# Side-chain swaps in an antibody Fv against a MoaD/ThiS family protein

The starting design is an antibody Fv set against a helix-and-loop patch of a bacterial MoaD/ThiS family protein.

Target: MKVKVKFFATFRELFGGEAKEVELGSGSNIQDLLNLLCDSRQRRQEIFDRSGKLRPYIKILKNGRDIKFLEGVRIELEGEPIQFLGGIHAKLADGDMVAIFPPVGGG

Starting design: VH: EVQLQESGPSLVKPSQTLSLTCSVTGDSISRKDWSWIRKFPGNKLEYMGYIFANGYTKYHPSLKSRISITRDTSKNQYYLQLNSVTTEDTATYYCASDIGEVWGAGTTVTVSS VL: DIVLTQSPATLSVTPGDSVSLSCRASQSVNNYFHWYQQKSHESPRLLIKYASTRESGIPSRFSGSGSGTDFTLSINSVETEDFGMYFCQQDHSLSVTFGGGTKLEIK

Computed backbone of the complex, before any changes:
Amino acid sequence: MKVKVKFFATFRELFGGEAKEVELGSGSNIQDLLNLLCDSRQRRQEIFDRSGKLRPYIKILKNGRDIKFLEGVRIELEGEPIQFLGGIHAKLADGDMVAIFPPVGGG
Amino acid sequence: EVQLQESGPSLVKPSQTLSLTCSVTGDSISRKDWSWIRKFPGNKLEYMGYIFANGYTKYHPSLKSRISITRDTSKNQYYLQLNSVTTEDTATYYCASDIGEVWGAGTTVTVSS
Amino acid sequence: DIVLTQSPATLSVTPGDSVSLSCRASQSVNNYFHWYQQKSHESPRLLIKYASTRESGIPSRFSGSGSGTDFTLSINSVETEDFGMYFCQQDHSLSVTFGGGTKLEIK
């Protein structure tokens, strides 16, 4: 599948442009996209902390919506559905657009 | 204090799979990035690949078809598998933290019939 | 791949001499550039990280300078324990590469 990624503010220079088309395997999520995009030490350090978690205050939109608020994997516990927010695990589909913004004022 | 130790066979036959273990003490392997590096006869170092703290792997392109790096966080170990070895894979193999802050002692592997 | 070219291949010196080792990258690596020492029968040892920052426990006679494509490791007043191999490395790209090494040997 192919997704379009847009970079804003200082991330334009970090990722070498305003936009990039990225090819991903079927079933990939936002974390898979970020790991692929971060093919340099500098890119990885700006996106992930030392434990591999997304750094705070980075904003990521999927099709204009903040991934914090996207629905995640649904799981059942003893017959009761539990809805889980996706965050960085939100699934991608062919033709999705992802916008990535750096932290504001915090660094 | 973080320490790394390689273990595995010292002799492997051509066309076989080389399998090595890195045992890590003094930190959890899920909190850092870890690598495999090898040194050929003649003092040439080659970076082989990473396993990142989040479990993703990045391999040197020349090895991508033959290499696998995996981990077992419950044993605090990570592993190298190199398939279809030849005599050109004879080297000393090291595991190392991130940018090489800490290295294992190294293990010499000879590929010979 | 980013090619690192170390020069000279061999330096023959007398203890007490001051020396400089050169490493040139085929493209800019900013300061994602590190120096390692490897003595006979030992594992590599990180000397200088991020071009100019000495690793903890490294003697002050070692210093690193440069940025972008041209990097220098300086050893002021070589001691007998300093003989061995010296390698540069870049991790600006996560296709990490090493230089071919400089052998520092007794004259």
């Amino acid at each position: 599948m192919k997704v379009k990624v847009k970079f804003f503010a200082t991330f334009r220079e970090l990722f070498g442009g305003e936009a990039k088309e990225v090819e991903l395997g079927s079933g990939s999520n936002i974390q898979d996209l970020l790991n692929l995009l971060c093919d340099s030490r500098q890119r990885r350090q700006e996106i992930f902390d030392r434990s591999g978690k997304l750094r705070p205050y980075i904003k990521i939109l999927k099709n204009g919506r903040d991934i914090k608020f996207l629905e995640g994997v649904r799981i059942e516990l003893e017959g009761e559905p539990i809805q889980f927010l996706g965050g960085i695990h939100a699934k991608l589909a062919d033709g999705d657009m992802v916008a990535i913004f750096p932290p504001v004022g915090g660094g | 204090e973080v320490q790394l130790q390689e273990s595995g066979p010292s002799l492997v036959k051509p066309s076989q799979t080389l399998s090595l273990t890195c045992s890590v003490t003094g930190d959890s392997i899920s909190r850092k990035d870890w690598s495999w590096i090898r040194k050929f006869p003649g003092n040439k170092l080659e970076y082989m690949g990473y396993i990142f703290a989040n479990g993703y792997t990045k391999y040197h392109p020349s090895l991508k078809s033959r290499i696998s790096i995996t981990r077992d966080t419950s044993k605090n170990q990570y592993y190298l598998q190199l398939n279809s070895v030849t005599t050109e894979d004879t080297a000393t193999y090291y595991c190392a933290s991130d940018i090489g802050e800490v290295w294992g002692a190294g293990t010499t592997v000879t590929v010979s019939s | 791949d980013i090619v690192l070219t170390q020069s000279p291949a061999t330096l023959s010196v007398t203890p007490g001499d001051s020396v400089s080792l050169s490493c040139r990258a085929s493209q800019s690596v900013n300061n994602y550039f590190h120096w390692y020492q490897q003595k006979s029968h030992e594992s590599p040892r990180l000397l200088i990280k991020y071009a100019s920052t000495r690793e903890s426990g490294i003697p002050s006679r070692f210093s690193g300078s440069g940025s972008g494509t041209d990097f220098t490791l300086s050893i002021n007043s070589v001691e007998t324990e300093d003989f061995g191999m010296y390698f540069c490395q870049q991790d600006h790209s996560l296709s990490v590469t090493f230089g071919g090494g400089t052998k520092l040997e007794i004259k």

Numbering runs sequentially along each chain, and binder residues are marked VH or VL. All structures and outcomes here are computed predictions, with none measured experimentally.

Target R41 forms salt bridges with VH D33, VH D98 and VL D91, and hydrogen bonds with VH Y50 and the VL H92 backbone. VL Y32 and VL L94 flank it. CDR-H2 covers target N35, R44, S51 and G52, while VH K32 lies near target R50.

Each candidate is compared with the parent sequence, the best design so far.

## VL L94H

The predicted effect is negative. In CDR-L3, leucine rests against target D39, S40 and R41, with a backbone hydrogen bond to D39. Histidine yields no reliable pose, perhaps because a polar ring fits this surface poorly.

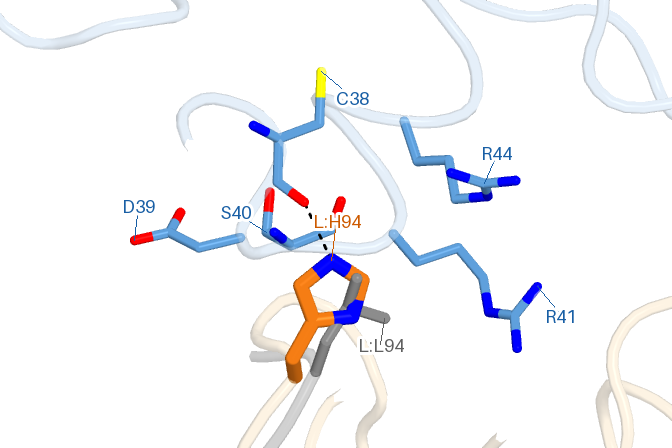
VL L94H near target D39, S40 and R41, with the old side chain gray, the new one orange and target residues blue. Here and below, any dashes link polar atoms that lie close in one sampled model; the discussion ignores those that don't recur across predictions.

## VL S93I

This swap is neutral in the prediction and is not kept. Serine and isoleucine both merely graze target D39 and S40, so the added hydrocarbon seems to find little to cover.

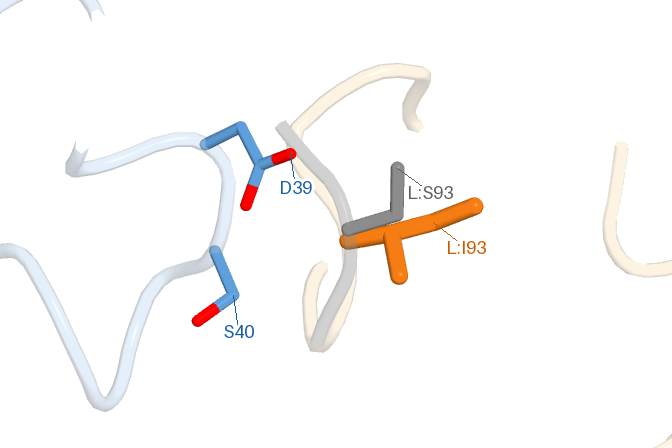
VL S93I beside target D39 and S40.

## VH Y56E

A strongly negative effect is predicted. This CDR-H2 tyrosine lies against target Q31 and N35 and hydrogen-bonds to D32. Glutamate gives no dependable pose, plausibly because it removes the ring and brings negative charge toward target D32.

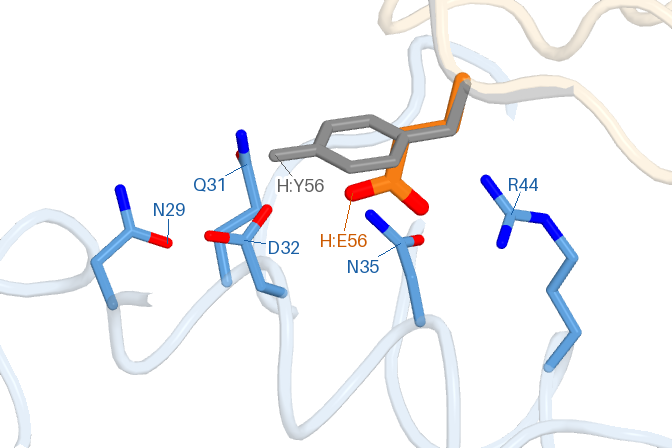
VH Y56E, laid onto the earlier pose, near target Q31, D32 and N35.

## VH S30A + R31N + K32G

Together these CDR-H1 swaps have a positive predicted effect and enter the parent sequence. VH position 30 still brushes target S51, while VH N31 and G32 touch target R50 only lightly. Removing positive charge near that arginine probably eases repulsion, though no single swap can be credited.

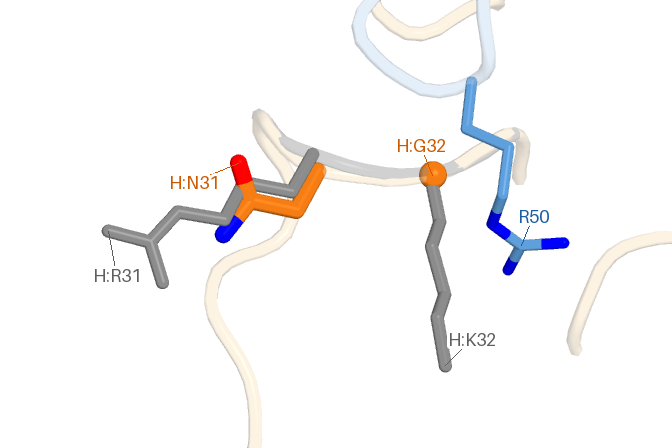
VH R31N and K32G beside target R50.

## VH D33T + Y56K

The pair is predicted to be strongly negative. It removes the VH D33 salt bridge to target R41 and the ring against target N35, and no trustworthy pose results. Either loss could be responsible.

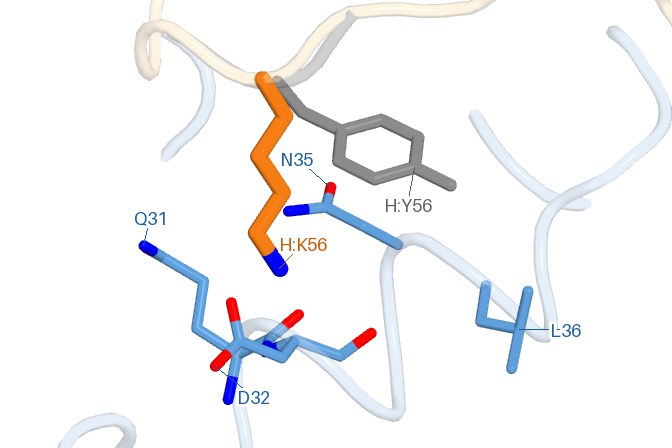
VH Y56K, laid onto the earlier pose, near target Q31, D32 and N35.

## VL S93I on the revised parent sequence

This time the predicted effect is positive, and isoleucine is kept. It only skims target D39, which explains little.

The larger changes lie elsewhere. VH G32 gains a backbone hydrogen bond with target R50, VH D33 adds a salt bridge to target R44, and VH Y50 moves its hydrogen bond from target R41 to R44. The swap's value apparently depends on the surrounding sequence.

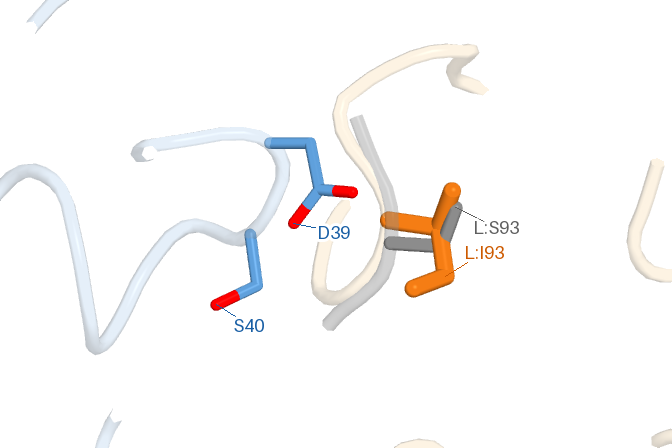
VL S93I next to target D39 and S40.

## VH A53P + VL Y50G + VL L94V

Here the prediction is strongly negative. VH A53 sits against target S51, VL Y50 grazes target Q45, and VL L94 covers target D39 to R41. The candidate has no reliable pose. Proline may distort CDR-H2, or valine may lack leucine's reach, but the causes cannot be separated.

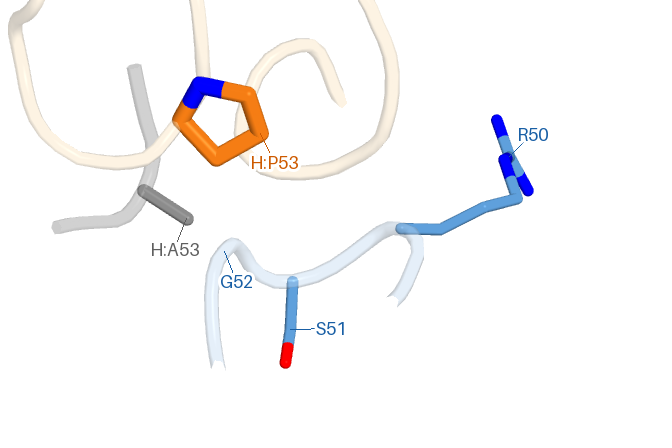
VH A53P near target R50, S51 and G52.

## VL D91Y + I93L

These swaps have a large negative predicted effect. VL D91 pairs with target R41, whereas VL I93 is peripheral. With no credible pose to inspect, the lost carboxylate is the likelier cause, though it is not isolated.

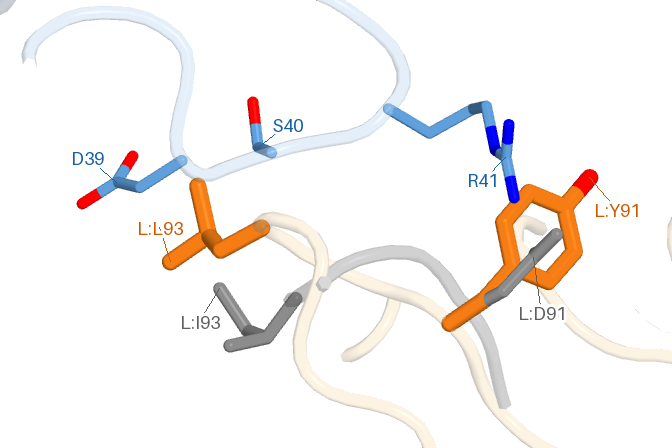
VL D91Y and I93L, laid onto the earlier pose, near target D39, S40 and R41.

## VL Y32R + L94H

The modelled effect is strongly negative. In CDR-L1, arginine retains tyrosine's contacts with target Q42 and Q45 but not R41. VL H94 only brushes target S40 and R43.

Target R41 also loses its bonds to VH D33 and the VL H92 backbone. New contacts to target R50 and Q42 apparently cannot compensate for this loosening.

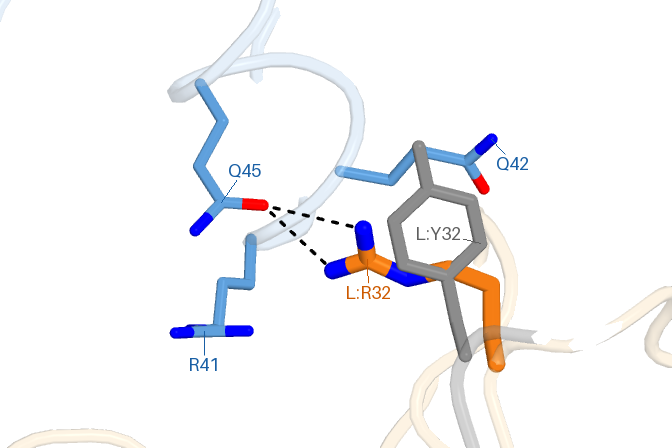
VL Y32R near target R41, Q42 and Q45, with the old binder laid onto the new pose.

## VH F52Y

One added hydroxyl proves strongly negative in the prediction. Tyrosine keeps phenylalanine's contacts with target R44, F48 and G52 and adds a hydrogen bond to the target D49 backbone. VH D27 and N31 also engage target R50.

These contacts do not explain the result. The site may be fitted closely to an unsubstituted ring, and an extra hydrogen bond guarantees nothing.

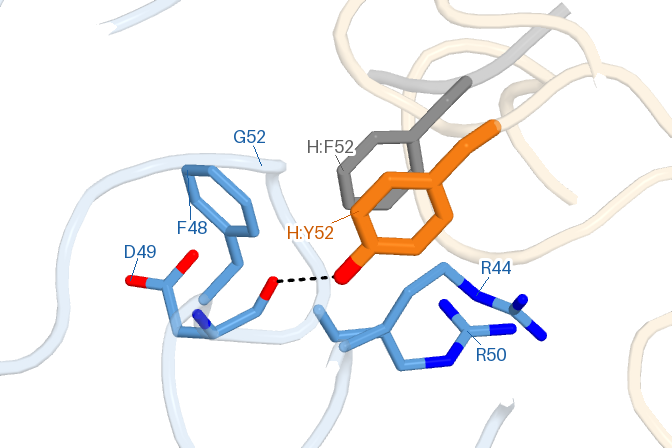
VH F52Y among target R44, F48, D49 and G52.

## VH F52S + Y56F

For this pair the predicted effect is negative. VH S52 makes no lasting target contact, while VH F56 still lies against target N35. VH N54 gains a hydrogen bond to the target G52 backbone, but this probably cannot replace the ring missing from VH position 52.

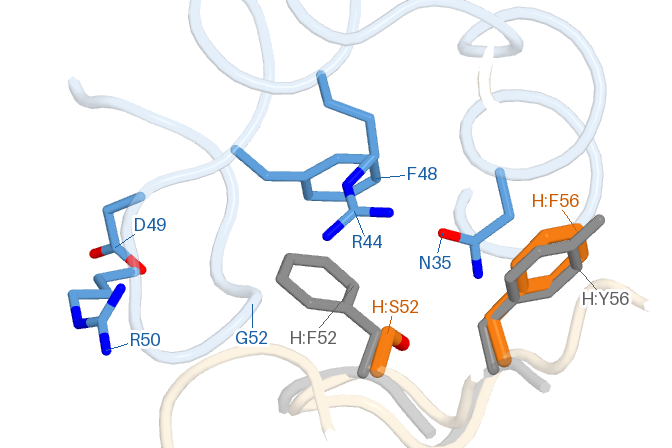
VH F52S and Y56F near target N35, R44, F48 and G52.

## VH F52L + N54H

The candidate comes out strongly negative in the prediction, with no dependable pose. Leucine lacks the flat face that VH F52 offers target R44 and F48. Histidine replaces an amide that touches target Q31 and G52 and hydrogen-bonds to N35. Either change could spoil the fit.

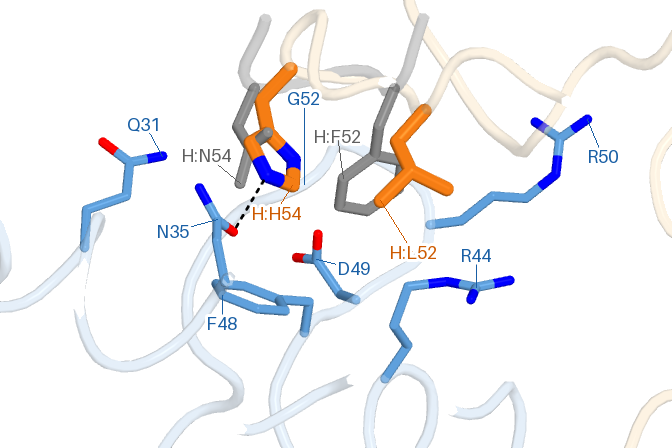
VH F52L and N54H near target Q31, N35, R44 and F48.

## VH F52Y + VL Y32N

A large negative effect is predicted. VH Y52 again bonds to the target D49 backbone but now leaves G52. VL N32 hydrogen-bonds to target Q42, giving up R41 and Q45, and the VL H92 backbone bond to target R41 disappears. Since VH F52Y is already unfavorable alone, the asparagine's share is unclear.

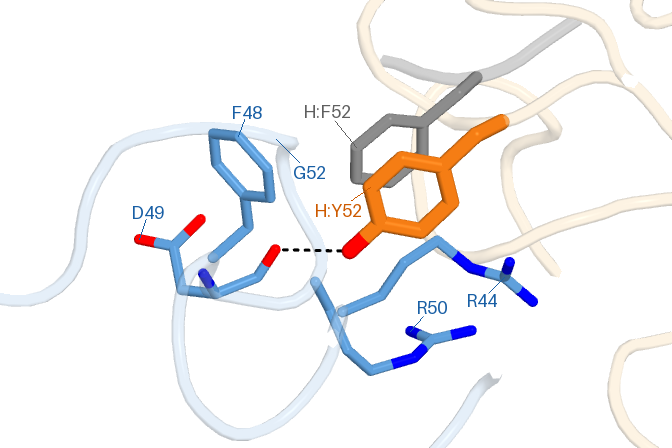
VH F52Y beside target R44, F48, D49 and G52.

## VH A30S + VH G32F + VL H92Y

The combined predicted effect is strongly negative, and no reliable pose emerges. VH A30 is peripheral, but VH G32 and VL H92 make backbone hydrogen bonds with target R50 and R41, respectively. Bulkier rings may obstruct such close approaches, although neither is isolated here.

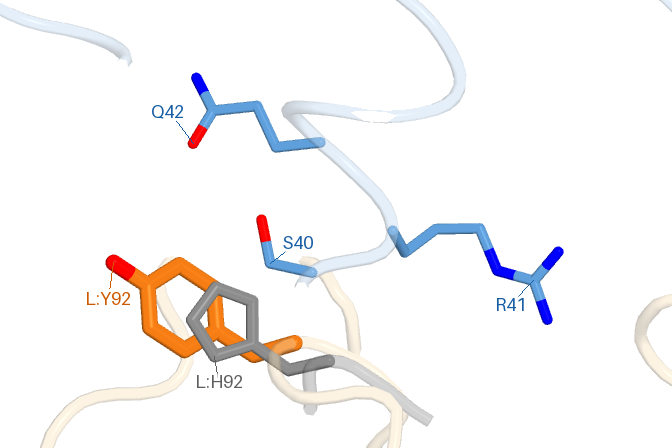
VL H92Y near target S40, R41 and Q42.

## VH D33Q + VL H92R

This pair has a positive predicted effect and joins the parent sequence. VH Q33 trades salt bridges with target R41 and R44 for a hydrogen bond to R44. VL R92 preserves the backbone bond to target R41.

Target R50 exchanges a salt bridge with VH D98 for one with VH D27 and gains contact with VH N31. Those gains also occur in unfavorable candidates, so they cannot alone explain the result, and neither swap takes sole credit.

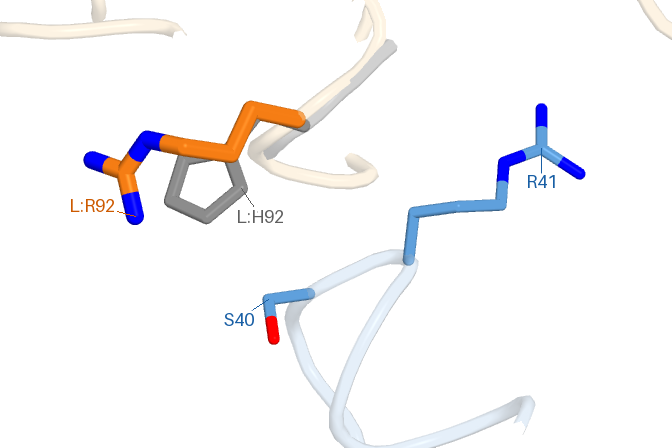
VL H92R beside target S40 and R41.

## VL R92Y

The predicted effect is strongly negative, so arginine stays. Tyrosine retains the backbone hydrogen bond to target R41, leaving the drop unexplained by contacts. Side-chain shape or charge may matter even where the bond comes from the backbone.

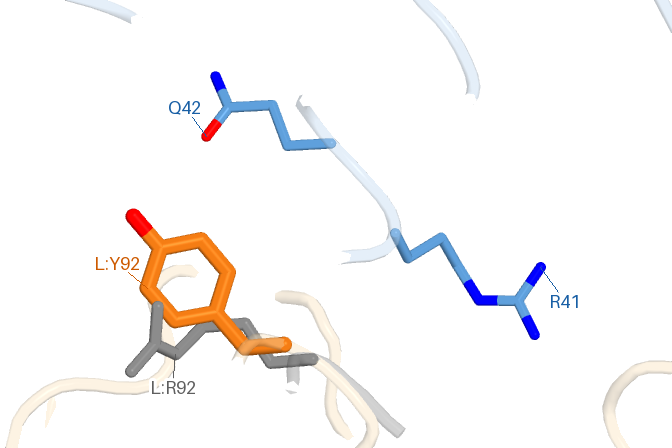
VL R92Y near target R41 and Q42.

## The final design

The best design carries VH S30A + R31N + K32G + D33Q and VL H92R + S93I. Its predicted gain over the start is large, and its interface is modelled with confidence.

Final design: VH: EVQLQESGPSLVKPSQTLSLTCSVTGDSIANGQWSWIRKFPGNKLEYMGYIFANGYTKYHPSLKSRISITRDTSKNQYYLQLNSVTTEDTATYYCASDIGEVWGAGTTVTVSS VL: DIVLTQSPATLSVTPGDSVSLSCRASQSVNNYFHWYQQKSHESPRLLIKYASTRESGIPSRFSGSGSGTDFTLSINSVETEDFGMYFCQQDRILSVTFGGGTKLEIK

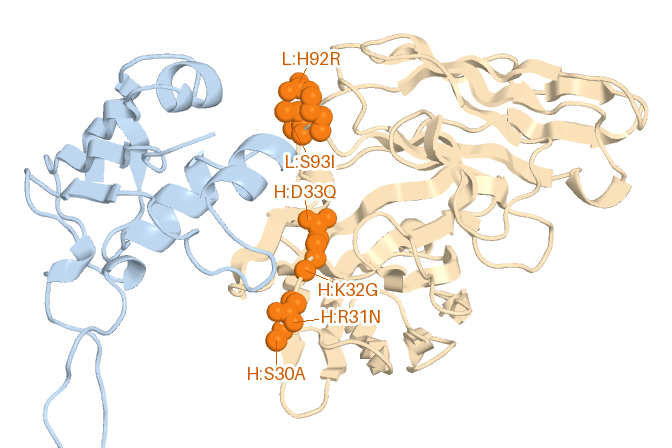
The final complex, with the target pale blue, the binder pale orange and side chains that differ from the start as orange spheres.

## What the predictions favor

The target presents arginines that call for different partners. Target R41 is held by carboxylates at VH D98 and VL D91 and by the VL R92 backbone, with aromatic VL Y32 and aliphatic VL L94 alongside. Target R44 takes hydrogen bonds from neutral VH Q33 and Y50 and rests against the nonpolar ring of VH F52. Target R50 suits a CDR-H1 cleared of nearby positive charge, with acidic VH D27, polar VH N31 and compact VH G32.

At the edges, the favored design has small VH A53 against target S51, the VH N54 amide and VH Y56 ring against target N35, and isoleucine at VL 93, whose benefit depends on context.

The predictions argue against tyrosine at VH 52 or VL 92, glutamate at VH 56 and histidine at VL 94. Combined swaps also suggest caution about removing the VL D91 charge or the rings at VH 52 and VL 32.